# Side-chain substitutions in a minibinder against a PhnB-like protein

An exposed β-strand poses a twofold chemical problem: a partner must satisfy its backbone hydrogen-bonding groups while accommodating the side chains around it. On the target studied here, a PhnB-like domain-containing protein from Bacteroidales, these include phenylalanines and valines bordered by acidic residues and a loop carrying both kinds of charge. All structures and binding effects described below were computed, and none was measured.

Target sequence: MKLKVHLVYPGTCEEAFNLYKEALNGEIVFTFRKKEDKTFQSAETDKEKISHMVLNTQHFELAGEDANSGEIVKNGNNNKLVLSFYNPDDLHRVFNLLSKDGTIVSPLEKTFFTEAIGEIIDKYGIYWIIMMSDDNYSA

Starting minibinder, 77 residues: SAVEAELRRMRKVSIKFRVRDENGREYIAELDNEATKRYFQENLRDILQLLASHLERRSGVKVLGVDEIKVDGELLN

This is the structural model for those sequences.
């Protein structure tokens, strides 16, 4: 059994995945565009939009799509993606990249249990929790 | 290595499915995509299932099988 993350965008999937490619040091490994379904002629404004895209990282895979014309995409707060880091420089770099032109829900702060934790909504509406994974607080 | 770089190079993939519509008519439906050679080789069954499911949901057809796969214009198998 496997769990996969599949994200839906209102036409911004490719832009979002290019951000994640940079932020997560990933590679886009699969692209299926609306125009590549040869059984239909896509509207001109939809041709380059994404029916399915896959980003691989060293640690996990993300998949995404652009909603069909006429479908409404609502950004919610009932799903959050959690990124845990062992390297604080990577954590700060990723937090800054993903929060650019987005919303910082909770800025990075140290707690009793972790050296850093923060919460953001990225430019494309995805909710991220960014935190240190291996915190040695007994020293 | 040259082998590793070749595995990561994006390929143009063409897949033709044999499908049946609600009236029993059979025809060929073509779905294309781009994938790295590694991802395609390691995930072919999942890619086929993904694309078949796309056809069934969007068009209401039943996918009966794969008629043809081409990678960069060359037949697979």

In the starting model, the binder's second strand made backbone hydrogen bonds to target Val29, Thr31, Glu36 and Lys38, while its second helix covered target Phe30 and Phe32. Each variant was made from, and compared with, the best design so far, called the working design. Residues belong to the binder unless assigned to the target.

## L50R

Leu50, in the second helix, lay against target Phe30 and His52. Arginine was predicted to be tolerated, but offered no gain and was not retained. It hydrogen-bonded to target His6 and His52 while leaving Phe30, so new polar contacts may have offset a lost nonpolar one.

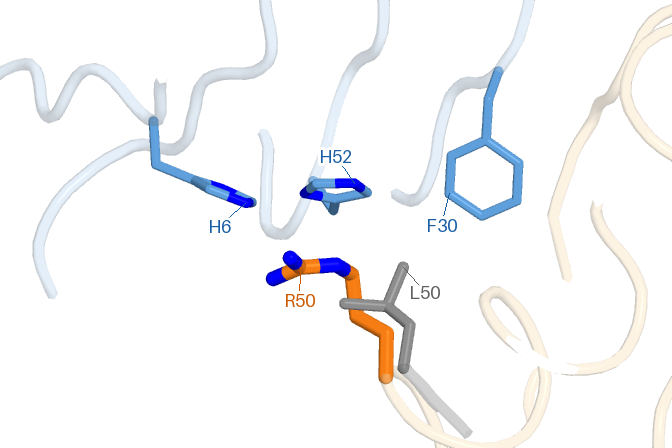
L50R beside target His6, Phe30 and His52, with the old side chain in gray, the new one in orange and target residues in blue. Each close-up shows one of several predicted models, with close polar atoms joined by dashes; some don't hold up in repeat predictions, and the text doesn't count them.

## L51Y

The neighbouring Leu51 rested on target Phe32. With tyrosine here, predicted affinity fell sharply, and leucine stayed. Tyr51 still touched target Phe32, and Ala35 gained contact with target Phe30, so the contacts do not explain the loss. The larger, hydroxyl-bearing ring may have fitted poorly.

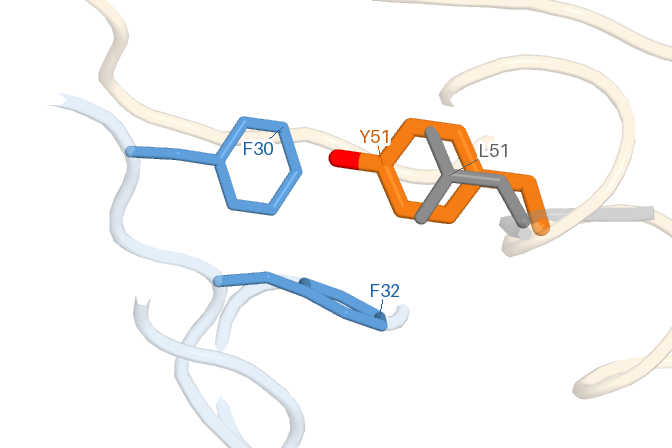
L51Y with target Phe30 and Phe32.

## N33I, E34P, T36S and H54M

In the second strand, Asn33 touched target Phe30 and Phe32, while Glu34 and Thr36 paired with the backbone of target Thr31 and Val29, respectively. His54, in the second helix, contacted target Phe32 and hydrogen-bonded to Asp37. Replacing all four was predicted to impair binding severely, and the variant was discarded. It could not be placed reliably on the target. Proline lacks an amide hydrogen and could have disrupted strand pairing, although its effect was not isolated.

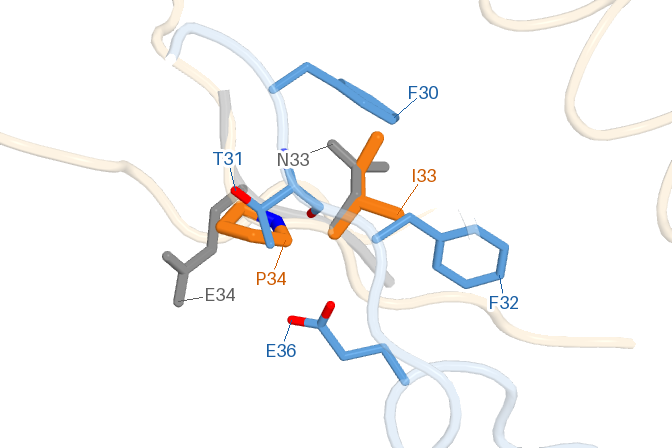
E34P and N33I, superimposed on the working design's pose, with target Phe30, Thr31, Phe32 and Glu36.

## L50W

Tryptophan replaced Leu50, which contacted target Phe30 and His52. Predicted affinity hardly moved, leaving the working design unchanged. The indole lay against target Phe32, Ser51 and His52, apparently exchanging one patch of surface for another of similar value.

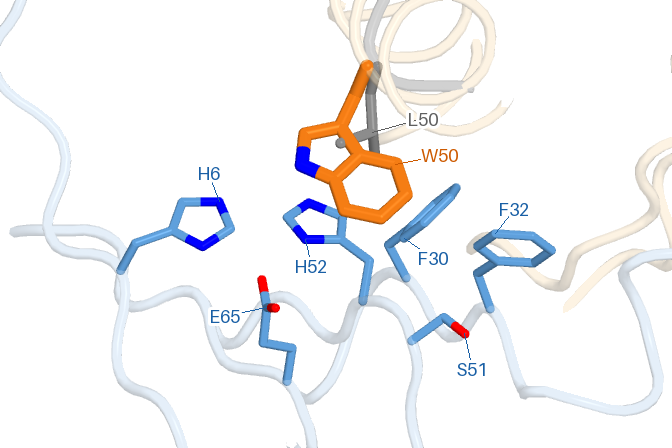
L50W among target His6, Phe30, Phe32, Ser51, His52 and Glu65.

## E34L

Glu34 paired with the backbone of target Thr31, but held its negative charge near target Glu36. Leucine was predicted to be tolerated without benefit and was not adopted. The backbone bond persisted and the like-charge pairing disappeared, suggesting that any repulsion had cost little.

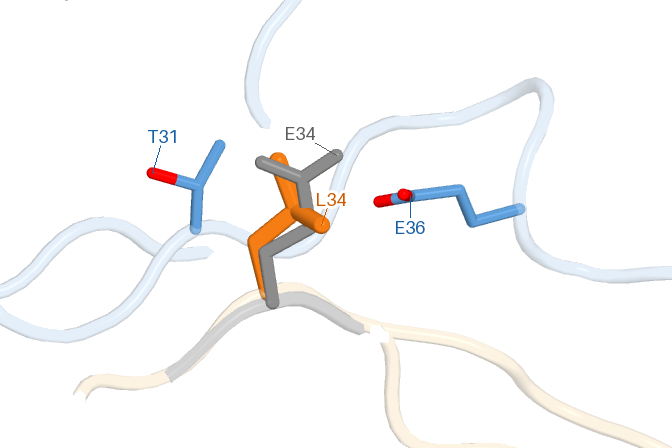
E34L beside target Thr31 and Glu36.

## R8A, E30Y, D32S and L55F

Arg8, in the first helix, touched target Glu27. The strand residues Glu30 and Asp32 bonded to the backbone of target Lys38 and Glu36, and Leu55, in the second helix, grazed target Thr39. Together the substitutions were expected to hurt, and none was kept. Both backbone bonds survived and Phe55 settled against target Thr39, but Ala8 scarcely reached target Glu27, and Ser32 lost the packing against target Glu36 and Lys38. Shortening these two side chains may have outweighed the gain.

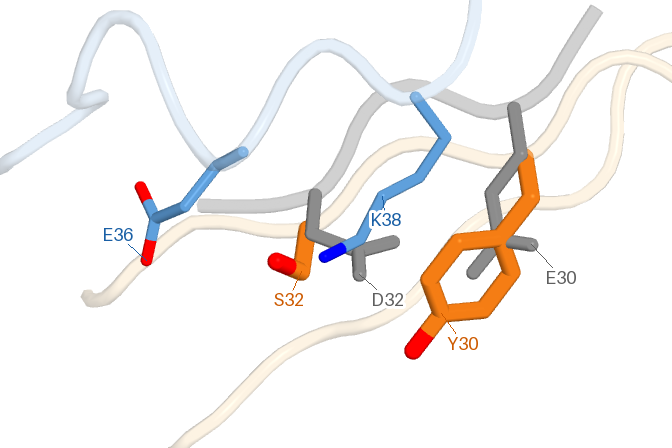
E30Y and D32S with target Glu36 and Lys38.

## A35I, L50I, L51Y and R58M

Ala35, in the second strand, lightly brushed target Val29 and Phe30. On the second helix, Leu50 met target Phe30 and His52, Leu51 met target Phe32, and Arg58 touched target Phe40 and formed a salt bridge with target Asp37. The combination was predicted to be highly damaging and was dropped. No dependable binding geometry emerged. L51Y, already unfavourable alone, could have been sufficient, though the others may have contributed.

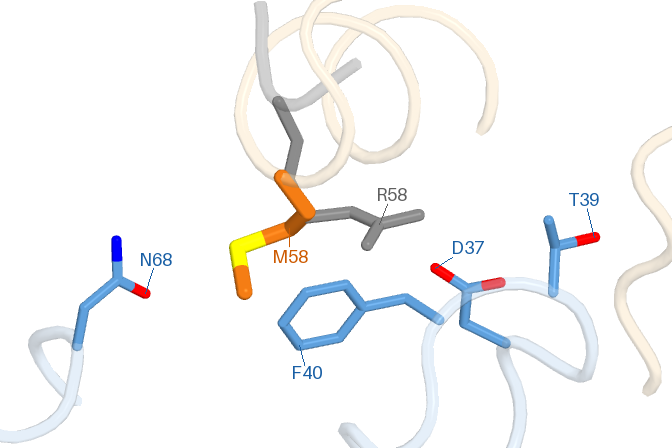
R58M near target Asp37, Thr39, Phe40 and Asn68.

## N33F

Asn33 presented a polar amide from the second strand to target Phe30 and Phe32. Phenylalanine was predicted to improve binding, and this variant became the working design. Phe33 touched the same two rings, and Ala35 gained contact with target Phe30. An aromatic side chain probably suited this nonpolar patch better than an amide, which is costly to remove from water.

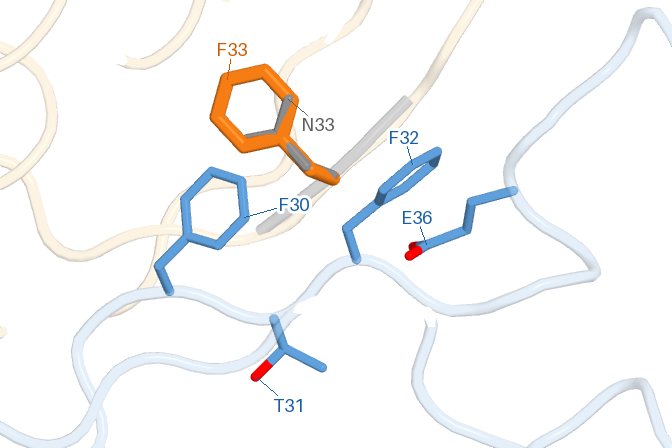
N33F with target Phe30, Thr31, Phe32 and Glu36.

## E30M

Glu30 lay alongside target Lys38 and bonded to its backbone. Methionine was expected neither to help nor to hurt, so glutamate remained. Both contacts were preserved, implying that the backbone bond and packing mattered more here than charge.

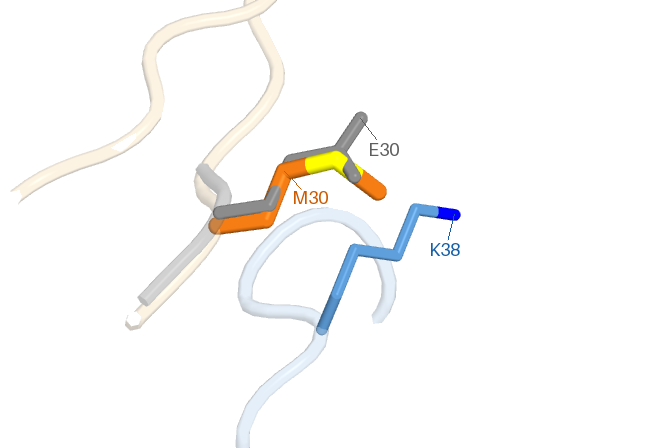
E30M beside target Lys38.

## S59H

Ser59, in the second helix, made only glancing contact with target Thr39. Predicted affinity rose with histidine, which was carried forward. His59 hydrogen-bonded to target Asp37 and lay against both it and target Phe40. Arg58 lost its salt bridge to that aspartate, while Asp46 regained one with target Lys4. The imidazole probably helped by reaching farther than serine and offering the loop both a polar group and a flat ring.

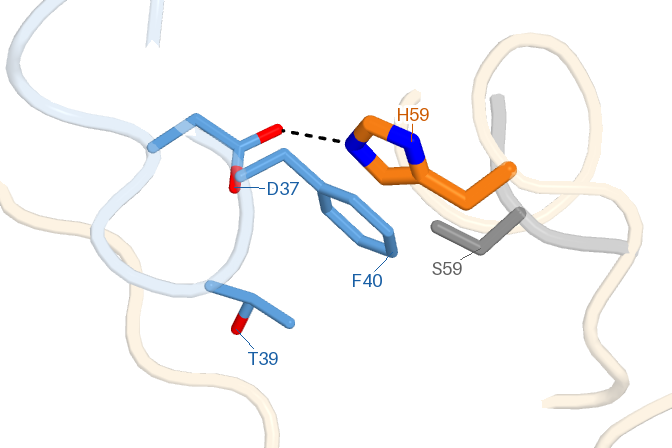
S59H with target Asp37, Thr39 and Phe40.

## L31I, E34T, F40L and L48V

In the second strand, Leu31 touched target Phe32 and Asp37, and Glu34 paired with target Thr31 close to target Glu36. The binder's Phe40 and Leu48, in the second helix, had no persistent contact with the target. This set was predicted to be advantageous, and all four entered the working design.

Ile31 kept only the contact with target Phe32, and Thr34 kept the backbone bond without the opposing negative charge. Leu40 and Val48 stayed off the interface, and the Asp46 salt bridge was lost. Isoleucine and threonine are β-branched and may have stabilised the strand, but no single substitution can be credited. Charge removal alone seems insufficient, given the neutral result for E34L.

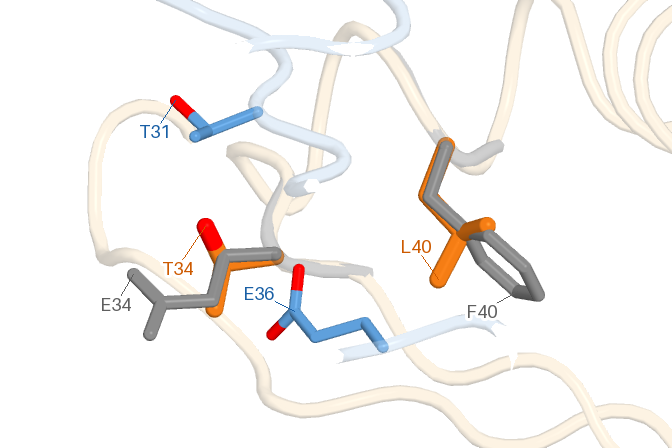
E34T and F40L, shown with target Thr31 and Glu36.

## R8N, A29K, I31V and F33L

Arg8 now formed a salt bridge with target Glu27. Along the second strand, Ala29 touched target Thr39, Ile31 touched target Phe32, and Phe33 met target Phe30 and Phe32. Predicted affinity fell steeply on replacing all four, and the variant was set aside. Asn8 lost the salt bridge, and Leu50 lost contact with target Phe30. Val31 and Leu33 retained their partners but, being smaller, may have covered them less fully. New interactions, including a hydrogen bond from Lys29 to target Thr39 and a salt bridge from Glu30 to target Lys38, evidently did not compensate.

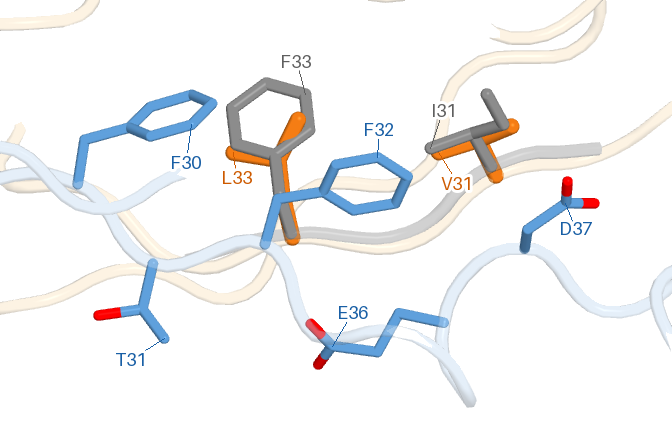
F33L and I31V with target Phe30, Thr31, Phe32, Glu36 and Asp37.

## L50K

Leu50, still against target Phe30 and His52, was exchanged for lysine. The change was predicted to be neutral and was not kept. Lys50 retained only the contact with target His52. As with arginine and tryptophan, touching target Phe30 from this position appeared dispensable.

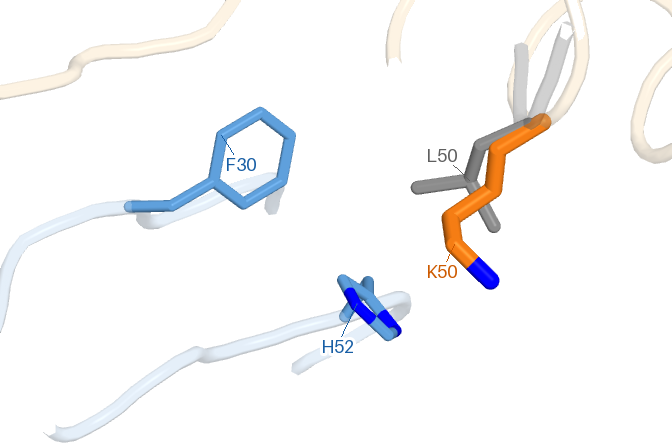
L50K beside target Phe30 and His52.

## D32Q

Asp32 bonded to the backbone of target Glu36, lay against Glu36 and Lys38, and now formed a salt bridge with the latter. Glutamine left predicted affinity essentially level, and aspartate stayed. Gln32 preserved the backbone bond and packing, while Ile31 gained contact with target Asp37. The salt bridge was lost, suggesting that it had contributed little.

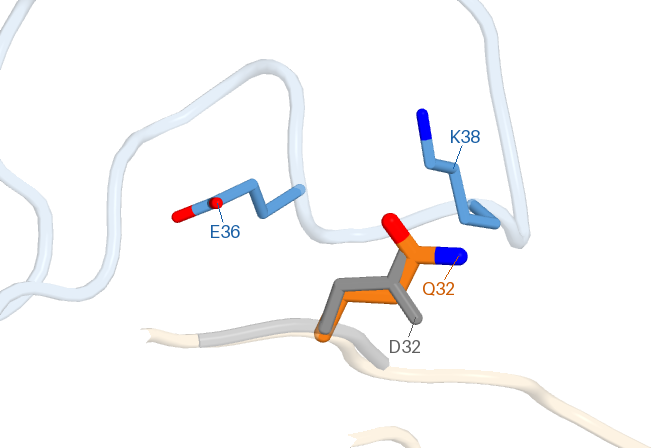
D32Q with target Glu36 and Lys38.

## D32E

Glutamate lengthened the same acidic side chain, beside target Glu36 and Lys38, by one methylene. It was predicted to be tolerated, without displacing the working design. Glu32 kept all the earlier contacts but brought its charge near target Glu36. The similar results for aspartate, glutamine and glutamate suggest little sensitivity to charge here.

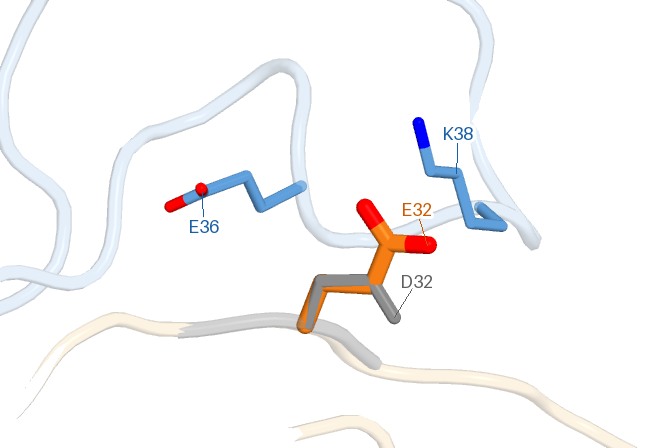
D32E with target Glu36 and Lys38.

## T36Y

Thr36, in the second strand, rested against target Val29 and bonded to its backbone. Tyrosine was predicted to impair binding, so threonine was retained. Tyr36 kept both contacts and added a hydrogen bond and packing with target Glu27, which leaves the decline unexplained by contacts. A compact, β-branched residue may support the strand better.

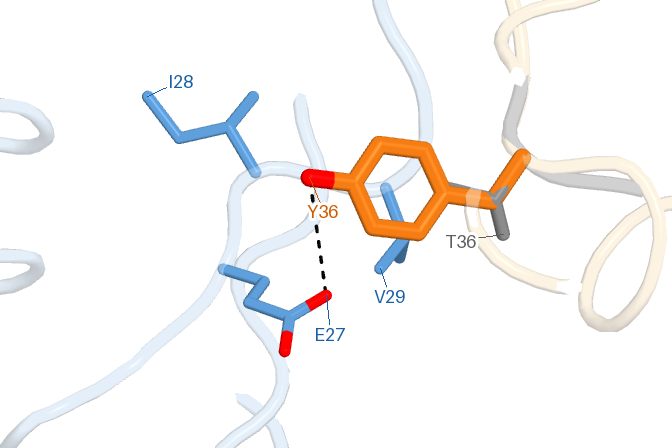
T36Y near target Glu27, Ile28 and Val29.

## I28L, A35S, T36W and I47L

In the second strand, Ile28 skimmed target Thr39, Ala35 touched target Phe30, and Thr36 paired with target Val29. Ile47 met target Phe30 from the second helix. These substitutions were together expected to hurt and were not adopted. Leu28 and Leu47 made much the same contacts as before, whereas Ser35 exchanged target Phe30 for a hydrogen bond to the backbone of target Val29. Trp36 reached target Glu27, Arg8 lost its packing there, and Leu50 left target Phe30. A bulky ring at position 36 may again have been unfavourable, although poorer coverage of target Phe30 is also plausible.

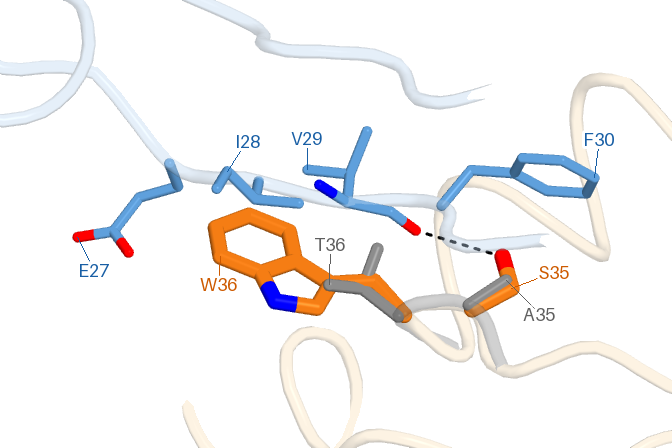
T36W and A35S with target Glu27, Ile28, Val29 and Phe30.

## The combined design: L31I, N33F, E34T, F40L, L48V and S59H

The best design overall carried these six substitutions. Its predicted binding was far better than that of the starting sequence, and its interface was modelled with confidence.

Final sequence: SAVEAELRRMRKVSIKFRVRDENGREYIAEIDFTATKRYLQENLRDIVQLLASHLERRHGVKVLGVDEIKVDGELLN

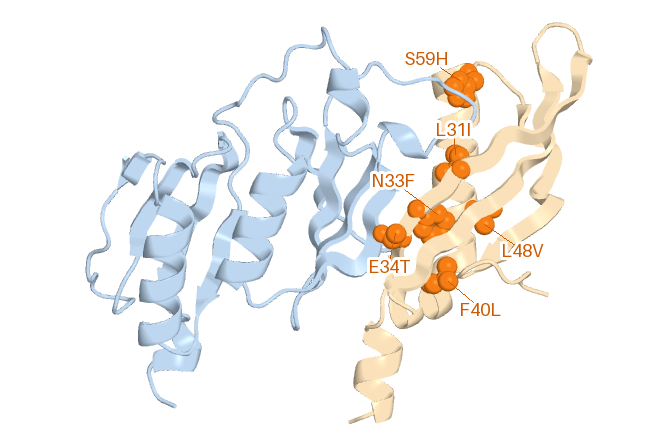
The final complex, with the target in pale blue, the binder in pale orange and side chains that differ from the start as orange spheres.

## What the predictions favoured

The predictions favoured a binder strand paired through positions 30, 32, 34 and 36 with the backbone of target Lys38, Glu36, Thr31 and Val29. Negative charge was dispensable at the first three positions, while compact threonine was preferred to tyrosine at 36.

Around target Phe30 and Phe32, they favoured a largely nonpolar cover, with phenylalanine at 33 supported by Ile31, Ala35, Tyr39, Ile47 and Leu51. At the target's loop, the preferred design offered hydrogen bonds to target Asp37 from His54 and His59, the latter also lying against target Phe40. Position 50 accepted aliphatic, aromatic and basic side chains alike.

The clearest things to avoid were tyrosine at 51 and, less severely, at 36. Proline in the pairing strand, tryptophan at 36, shortening of Arg8 and smaller side chains at 31 to 33 were also suspect, but were tested only in combinations. Extra hydrogen bonds did not by themselves raise predicted affinity; the individually favourable substitutions both set a ring against a target phenylalanine.